# A helical minibinder against a bacterial DinB family protein

The starting design is a 74-residue minibinder that lays its second and third helices against a largely helical face of a bacterial DinB family protein.

Target sequence: MCALYGLEEQMTGRLQLLEELKRISENCCRLVSLAGAEHLDYRPQDNMRSLRELGNHLAQIPAIDLTILKGAKENEVQAAERELDRPDPAGWCEVLREGQQELHRYMERLSLDEYENNSGTAFYGRTQTHAQWLLEIITHMYHHRAQFFMYLKLNGYDVSTRTLYQ

Starting design: GLKEAMIEILERFIQKVSSFPIKAMAEVALDAAESNNKTNKQMEIFMDAVNEVAGDEFKDFKKEFDEALKKDEQ

On binder helix 2, Phe20, Pro21 and Ala24 gather around target Tyr142, while Met25 and Val28 cover target Ala146 and Met150. Helix 3 runs past target Lys153 and Leu154, and the loop between these binder helices reaches target Gln45. All structures and outcomes here are a model's predictions, plausible but never measured. Each variant is built on, and compared with, the incumbent, the best design so far.

## Helix 2 and the helix 3 salt bridge

A24Y replaces a binder methyl group that rests against target Tyr142. Predicted affinity falls sharply, and the model cannot place the binder reliably. The helices probably approach too closely here to admit a ring.

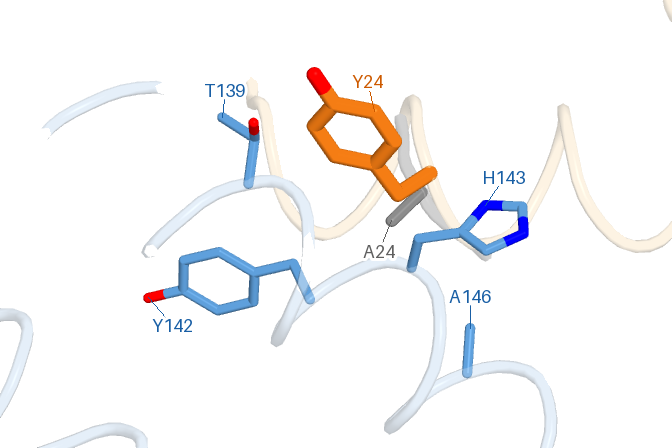
A24Y near target Tyr142, His143 and Ala146, with the old side chain gray, the new one orange and target residues blue. Here and below, any dashes link polar atoms that lie close in one sampled model; the discussion ignores those that don't recur across predictions.

M25V+E52T changes the methionine lying across target Ala146, Phe149 and Met150, and the glutamate that forms a salt bridge with target Lys153. This variant is far less likely to bind, by the model, and has no dependable docking position. Lost hydrophobic reach, lost charge or both could be responsible.

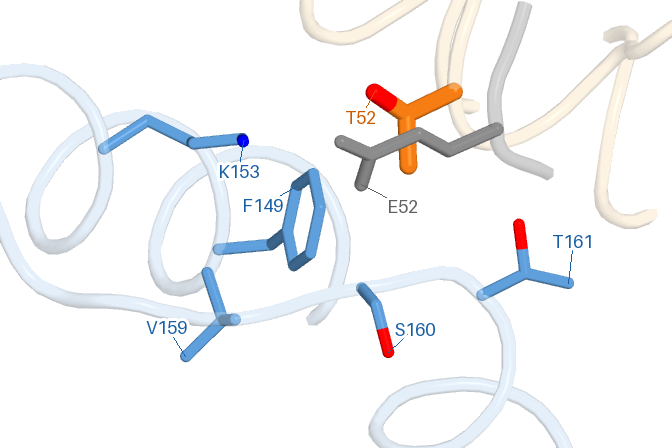
E52T with target Phe149, Lys153 and Thr161.

V28L lengthens a side chain nestled among target His143, Ala146, Gln147 and Met150. Computed binding goes down steeply, leaving the binder's placement uncertain. Leucine is also hydrophobic, so its extra carbon or different branching is the likely problem.

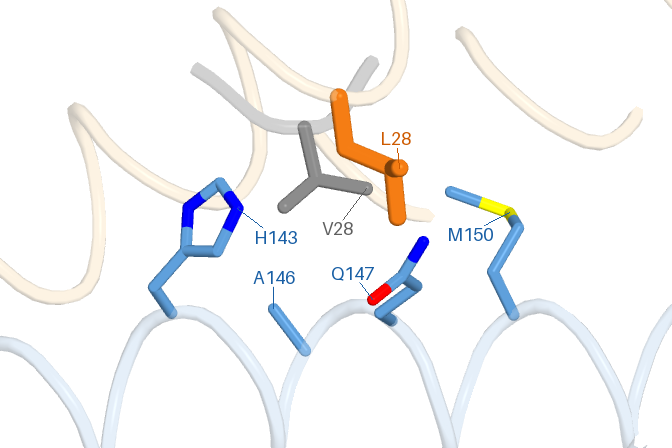
V28L among target His143, Ala146, Gln147 and Met150.

F20D+E52Q alters the ring covering target Leu135, Thr139 and Tyr142, along with the partner of target Lys153. Predicted affinity falls a long way, and no convincing complex emerges. A carboxylate on a mostly nonpolar patch should be costly, but that cannot be separated from neutralizing binder Glu52.

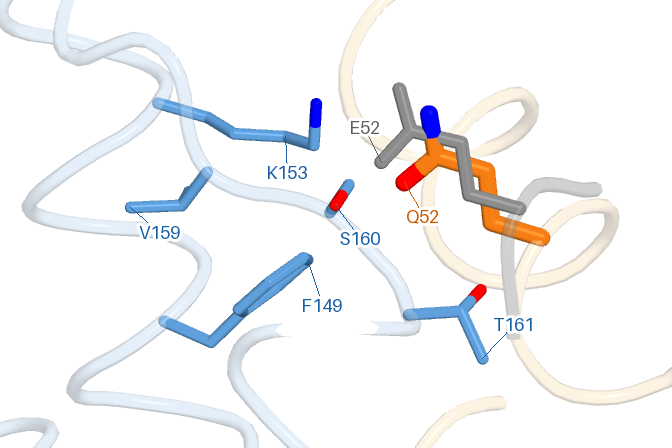
E52Q with target Phe149, Lys153 and Thr161.

## Around the connecting loop and along helix 3

A32M+N36M changes a helix 2 alanine with no consistent target contact and a loop asparagine that makes a backbone hydrogen bond with target Gln45. Predicted affinity rises sharply, and this variant becomes the incumbent. Binder Met32 reaches target Met150 and Tyr151, while binder Met36 lies against target Pro44, Gln45 and Met48. Binder Ser35 and Asn37 gain backbone hydrogen bonds with target Gln45. The flexible methionines plausibly bury nonpolar surface that was left uncovered, though their separate shares are unknown.

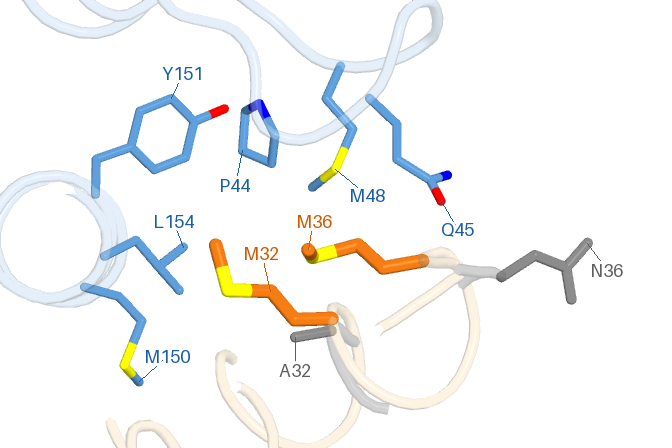
A32M+N36M, with the old binder laid onto the new pose, near target Pro44, Gln45, Met48, Met150 and Tyr151.

S35Y+V53Y replaces that serine bonded to target Gln45 and a helix 3 valine that only grazes target Thr161, Leu164 and Tyr165. Computed binding is essentially unchanged, so the incumbent stays. Binder Tyr35 keeps the backbone bond. Binder Tyr53 settles against the residues valine grazed, adding a hydrogen bond to target Arg145 and a backbone one with target Tyr165. However, binder Ala49 and Glu52 lose hold of target Lys153, which may cancel the gains.

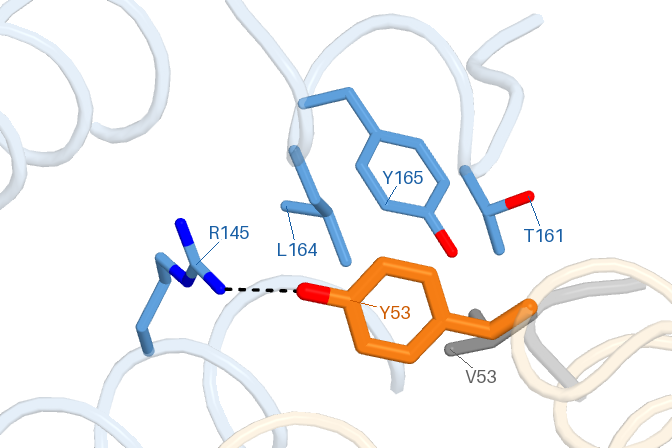
V53Y with target Arg145, Thr161, Leu164 and Tyr165.

S35N edits only the serine, which sits at the end of helix 2 and bonds with target Gln45. Computed binding goes up, and the edit is carried forward. Binder Asn35 makes the same backbone hydrogen bond, so the contacts do not explain the gain.

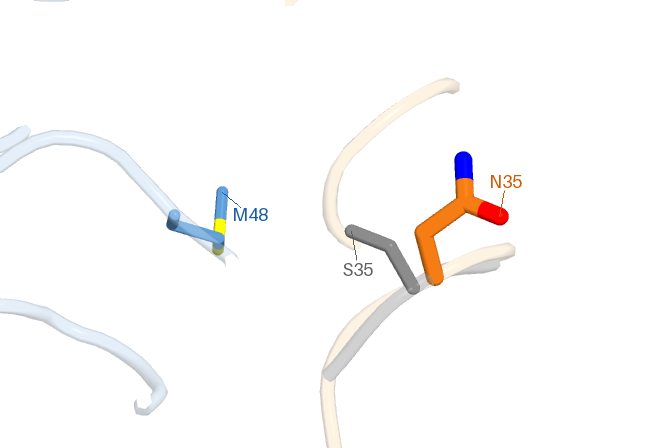
S35N beside target Met48.

I45F puts a ring in place of the helix 3 isoleucine that leans on target Lys153. Predicted affinity falls heavily. The phenylalanine hardly meets that lysine, and binder Asn35 and Asn37 lose their bonds with target Gln45. A poor fit here may shift the binder enough to loosen its loop.

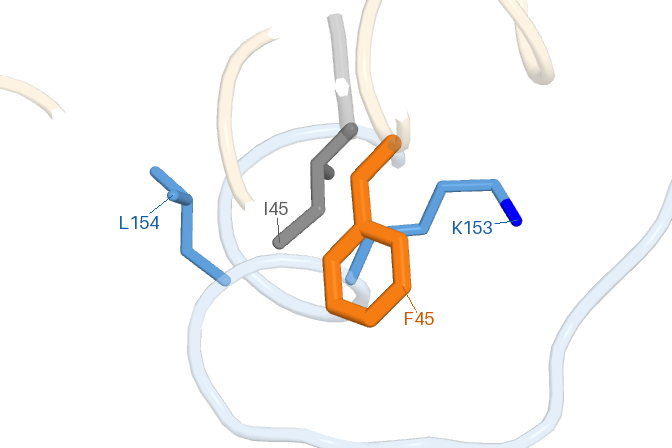
I45F beside target Lys153 and Leu154.

V53H changes the valine at the fringe of target Thr161, Leu164 and Tyr165. By the model, this variant is less likely to bind. The histidine nonetheless makes closer contact, with target Phe149, Thr161 and Leu164. Partly burying a polar ring with no hydrogen bond to the target may cost more than the packing returns.

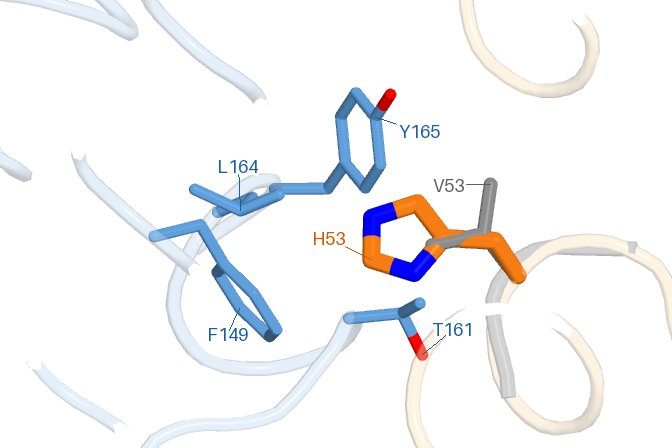
V53H with target Phe149, Thr161, Leu164 and Tyr165.

N37Y replaces a loop asparagine joined to target Gln45 by a backbone hydrogen bond. Computed binding goes down. The bond disappears and the tyrosine merely brushes that glutamine. Asparagine readily adopts turn geometries, so it may support the loop shape this bond needs.

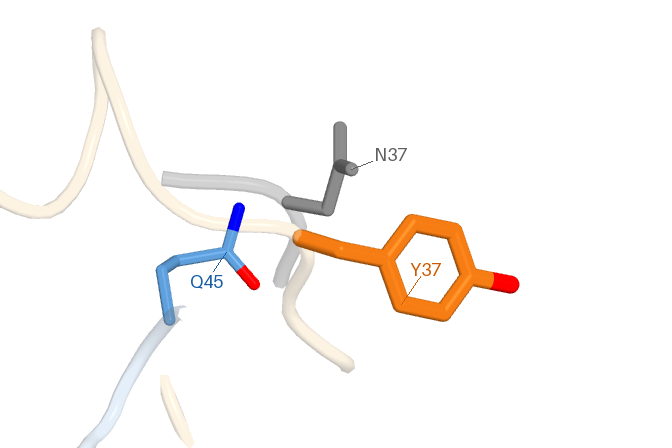
N37Y beside target Gln45.

## The target helix from Tyr142 to Leu154

A24M puts a long, flexible side chain where alanine meets target Tyr142. Predicted affinity falls steeply. The methionine touches target Tyr142 and His143, and binder Met32 picks up target Pro44, but binder Met36 loses target Met48. As with tyrosine here, the likely trouble is bulk that changes how the helix sits.

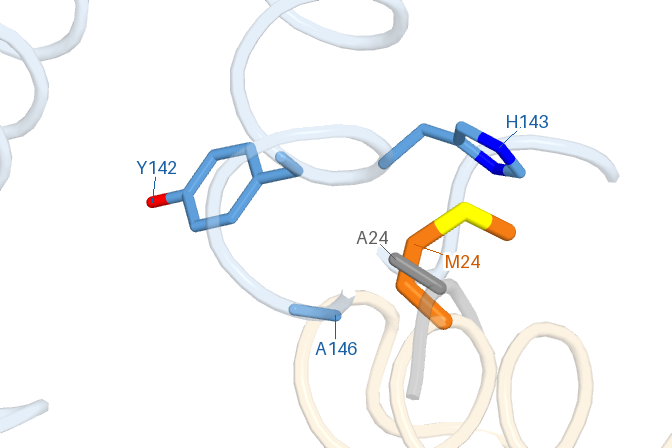
A24M with target Tyr142, His143 and Ala146.

Q42L swaps the helix 3 glutamine lying against target Leu154. The variant is much less likely to bind, by the model. The new leucine scarcely reaches that residue, and binder Ile45 loses target Lys153. Glutamine's shape or polar tip may matter more here than added hydrophobicity.

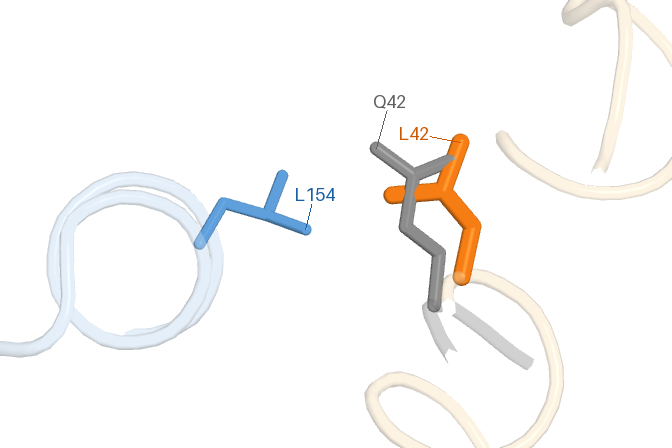
Q42L beside target Leu154.

V28H+N37Y changes the valine among target His143, Ala146, Gln147 and Met150, together with an asparagine bonded to target Gln45. Computed binding goes far down, with no trustworthy arrangement of the complex. N37Y alone does less harm, which suggests that a larger, polar ring also fits poorly in the valine's place.

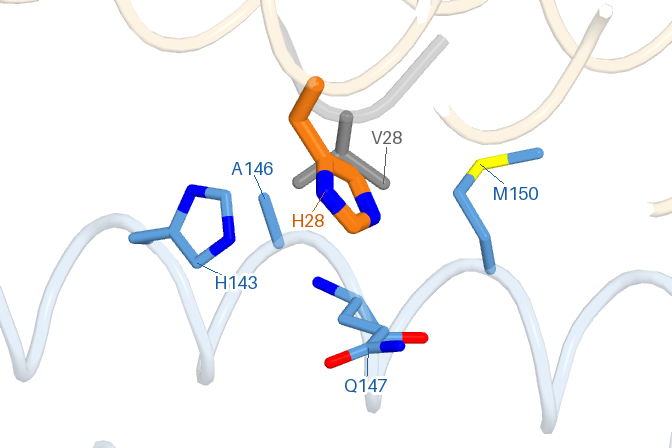
V28H among target His143, Ala146, Gln147 and Met150.

F20L trims the side chain spanning target Leu135, Thr139 and Tyr142. Predicted affinity rises, making this the incumbent. Binder Leu20 retains only target Tyr142. A smaller hydrophobe might let the helix seat more comfortably, but the contacts alone do not account for the improvement.

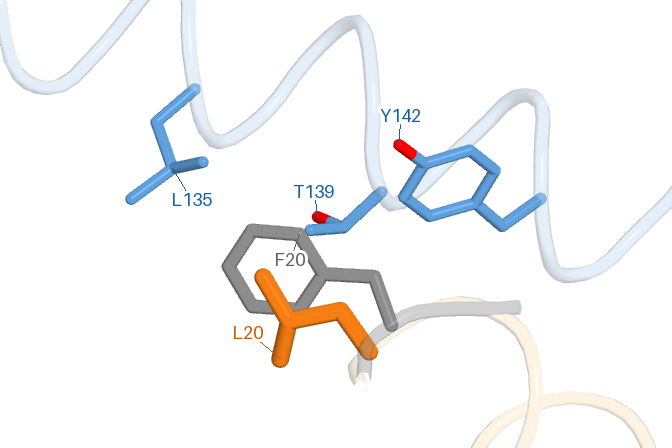
F20L with target Leu135, Thr139 and Tyr142.

I45Q makes the binder residue resting on target Lys153 polar. Computed binding goes down sharply, even though the glutamine hydrogen-bonds to that lysine's backbone. Taken with I45F, this suggests that the position needs a compact aliphatic group, perhaps to lie along the lysine's hydrocarbon stem.

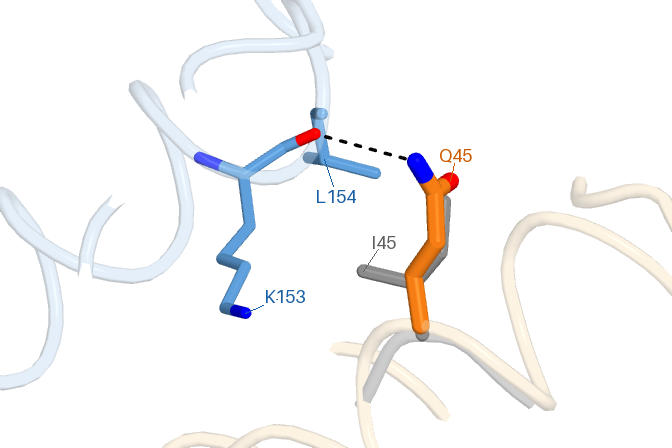
I45Q beside target Lys153 and Leu154.

L20F+M32G restores the ring where leucine touches target Tyr142 and removes the side chain covering target Met150 and Tyr151. The fall in predicted affinity is large. Binder Phe20 regains target Leu135 and Thr139, the glycine makes no lasting contact, and binder Val28 trades target His143 for Met150. The drop exceeds what undoing F20L should cost, pointing to lost methionine packing or to glycine weakening the helix.

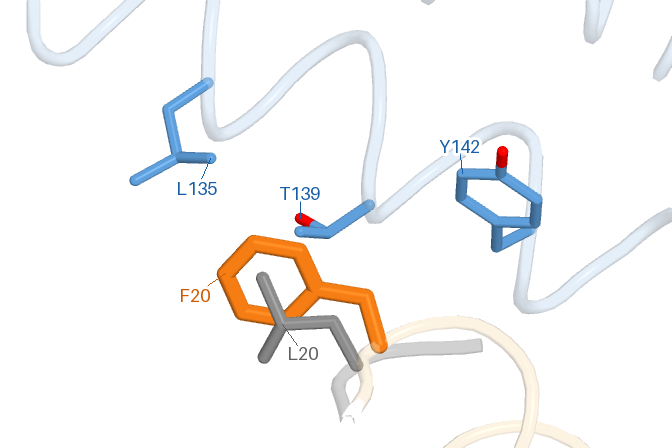
L20F with target Leu135, Thr139 and Tyr142.

V28M+Q42M replaces the valine, now against target His143, Ala146 and Gln147, and the glutamine on target Leu154. The model finds this variant far less likely to bind. The methionines keep those contacts and binder Met28 adds target Met150, so the contacts offer no clear cause. Both positions are sensitive when edited alone, and either could contribute.

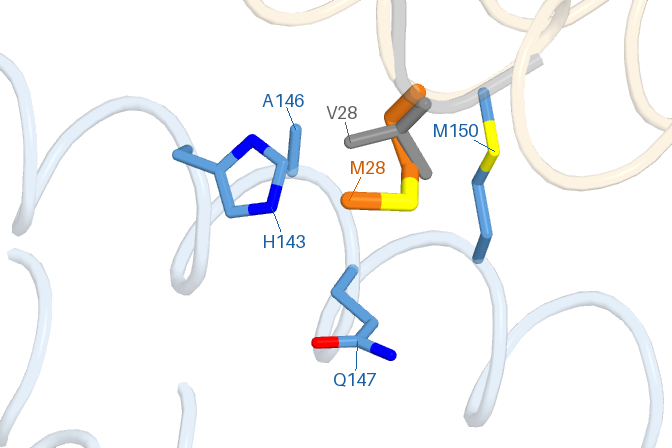
V28M among target His143, Ala146, Gln147 and Met150.

Q42F+E52W puts aromatics in place of the glutamine on target Leu154 and the glutamate paired with target Lys153. Computed binding goes down greatly, and the model settles on no reliable binding mode. Crowding along helix 3 and loss of the salt bridge are both plausible causes.

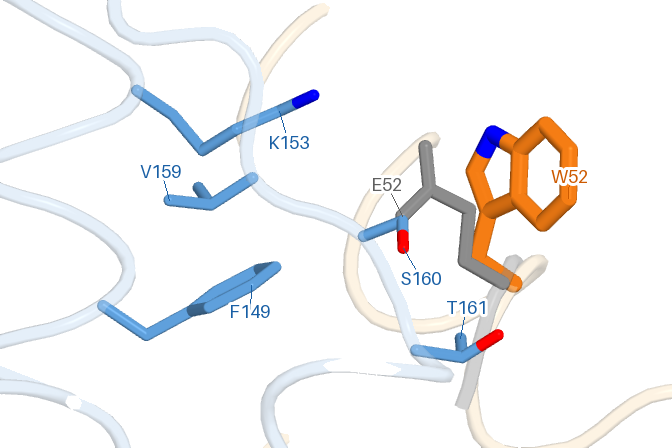
E52W with target Phe149, Lys153 and Thr161.

P21V+F46I changes the helix 2 proline touching target Tyr142 and the helix 3 phenylalanine over target Met150 and Leu154. Predicted affinity rises, and both edits are kept. Each new residue holds the old contacts, and binder Val21 also reaches target Tyr165. Binder Met32 gains target Leu154 and binder Glu52 hydrogen-bonds to the backbone of target Thr161, while binder Met36 leaves target Gln45. The helices may be settling into a better fit, though neither edit can be credited alone.

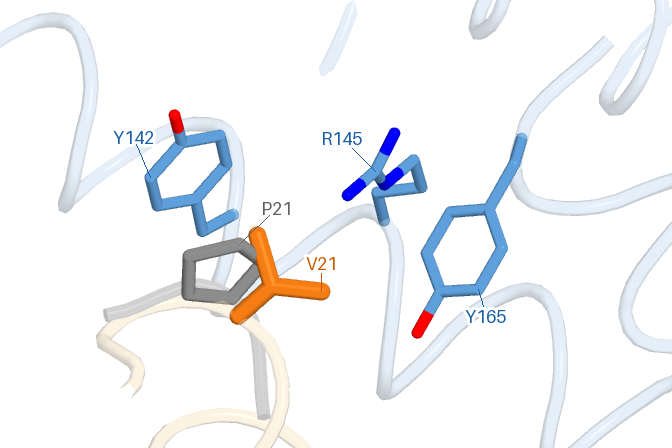
P21V with target Tyr142, Arg145 and Tyr165.

## The interface as a whole

The best design of the series carries F20L+P21V+A32M+S35N+N36M+F46I. Its predicted affinity is far above that of the start, and the model is confident of its interface.

Final design: GLKEAMIEILERFIQKVSSLVIKAMAEVALDMAENMNKTNKQMEIIMDAVNEVAGDEFKDFKKEFDEALKKDEQ

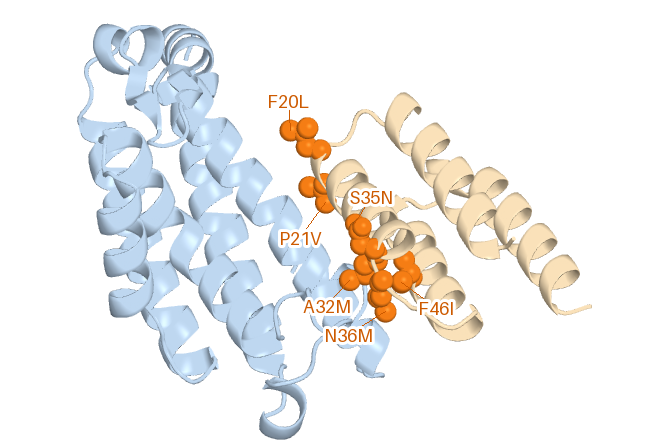
The final complex, with the target pale blue, the binder pale orange and side chains that differ from the start as orange spheres.

The predictions favor a closely fitted hydrophobic stripe on binder helix 2. Leu20, Val21 and a small Ala24 surround target Tyr142, while binder Met25 and a compact Val28 flank target Ala146. Long, flexible side chains suit the far end, where binder Met32 covers target Met150, Tyr151 and Leu154, and binder Met36 meets target Pro44 and Met48. Asparagines are favored at binder positions 35 and 37, which make backbone hydrogen bonds with target Gln45.

On helix 3, the model favors Gln42, aliphatic Ile45 and Ile46, and the unvaried Ala49 along target Met150, Lys153 and Leu154, with binder Glu52 supplying the lysine's counter-charge. It argues against enlarging binder positions 24 and 28, making 42 hydrophobic, putting an aromatic or polar group at 45, or stripping the side chain from 32. Added contacts tend to improve predicted binding only when the existing helix packing and loop hydrogen bonds largely survive.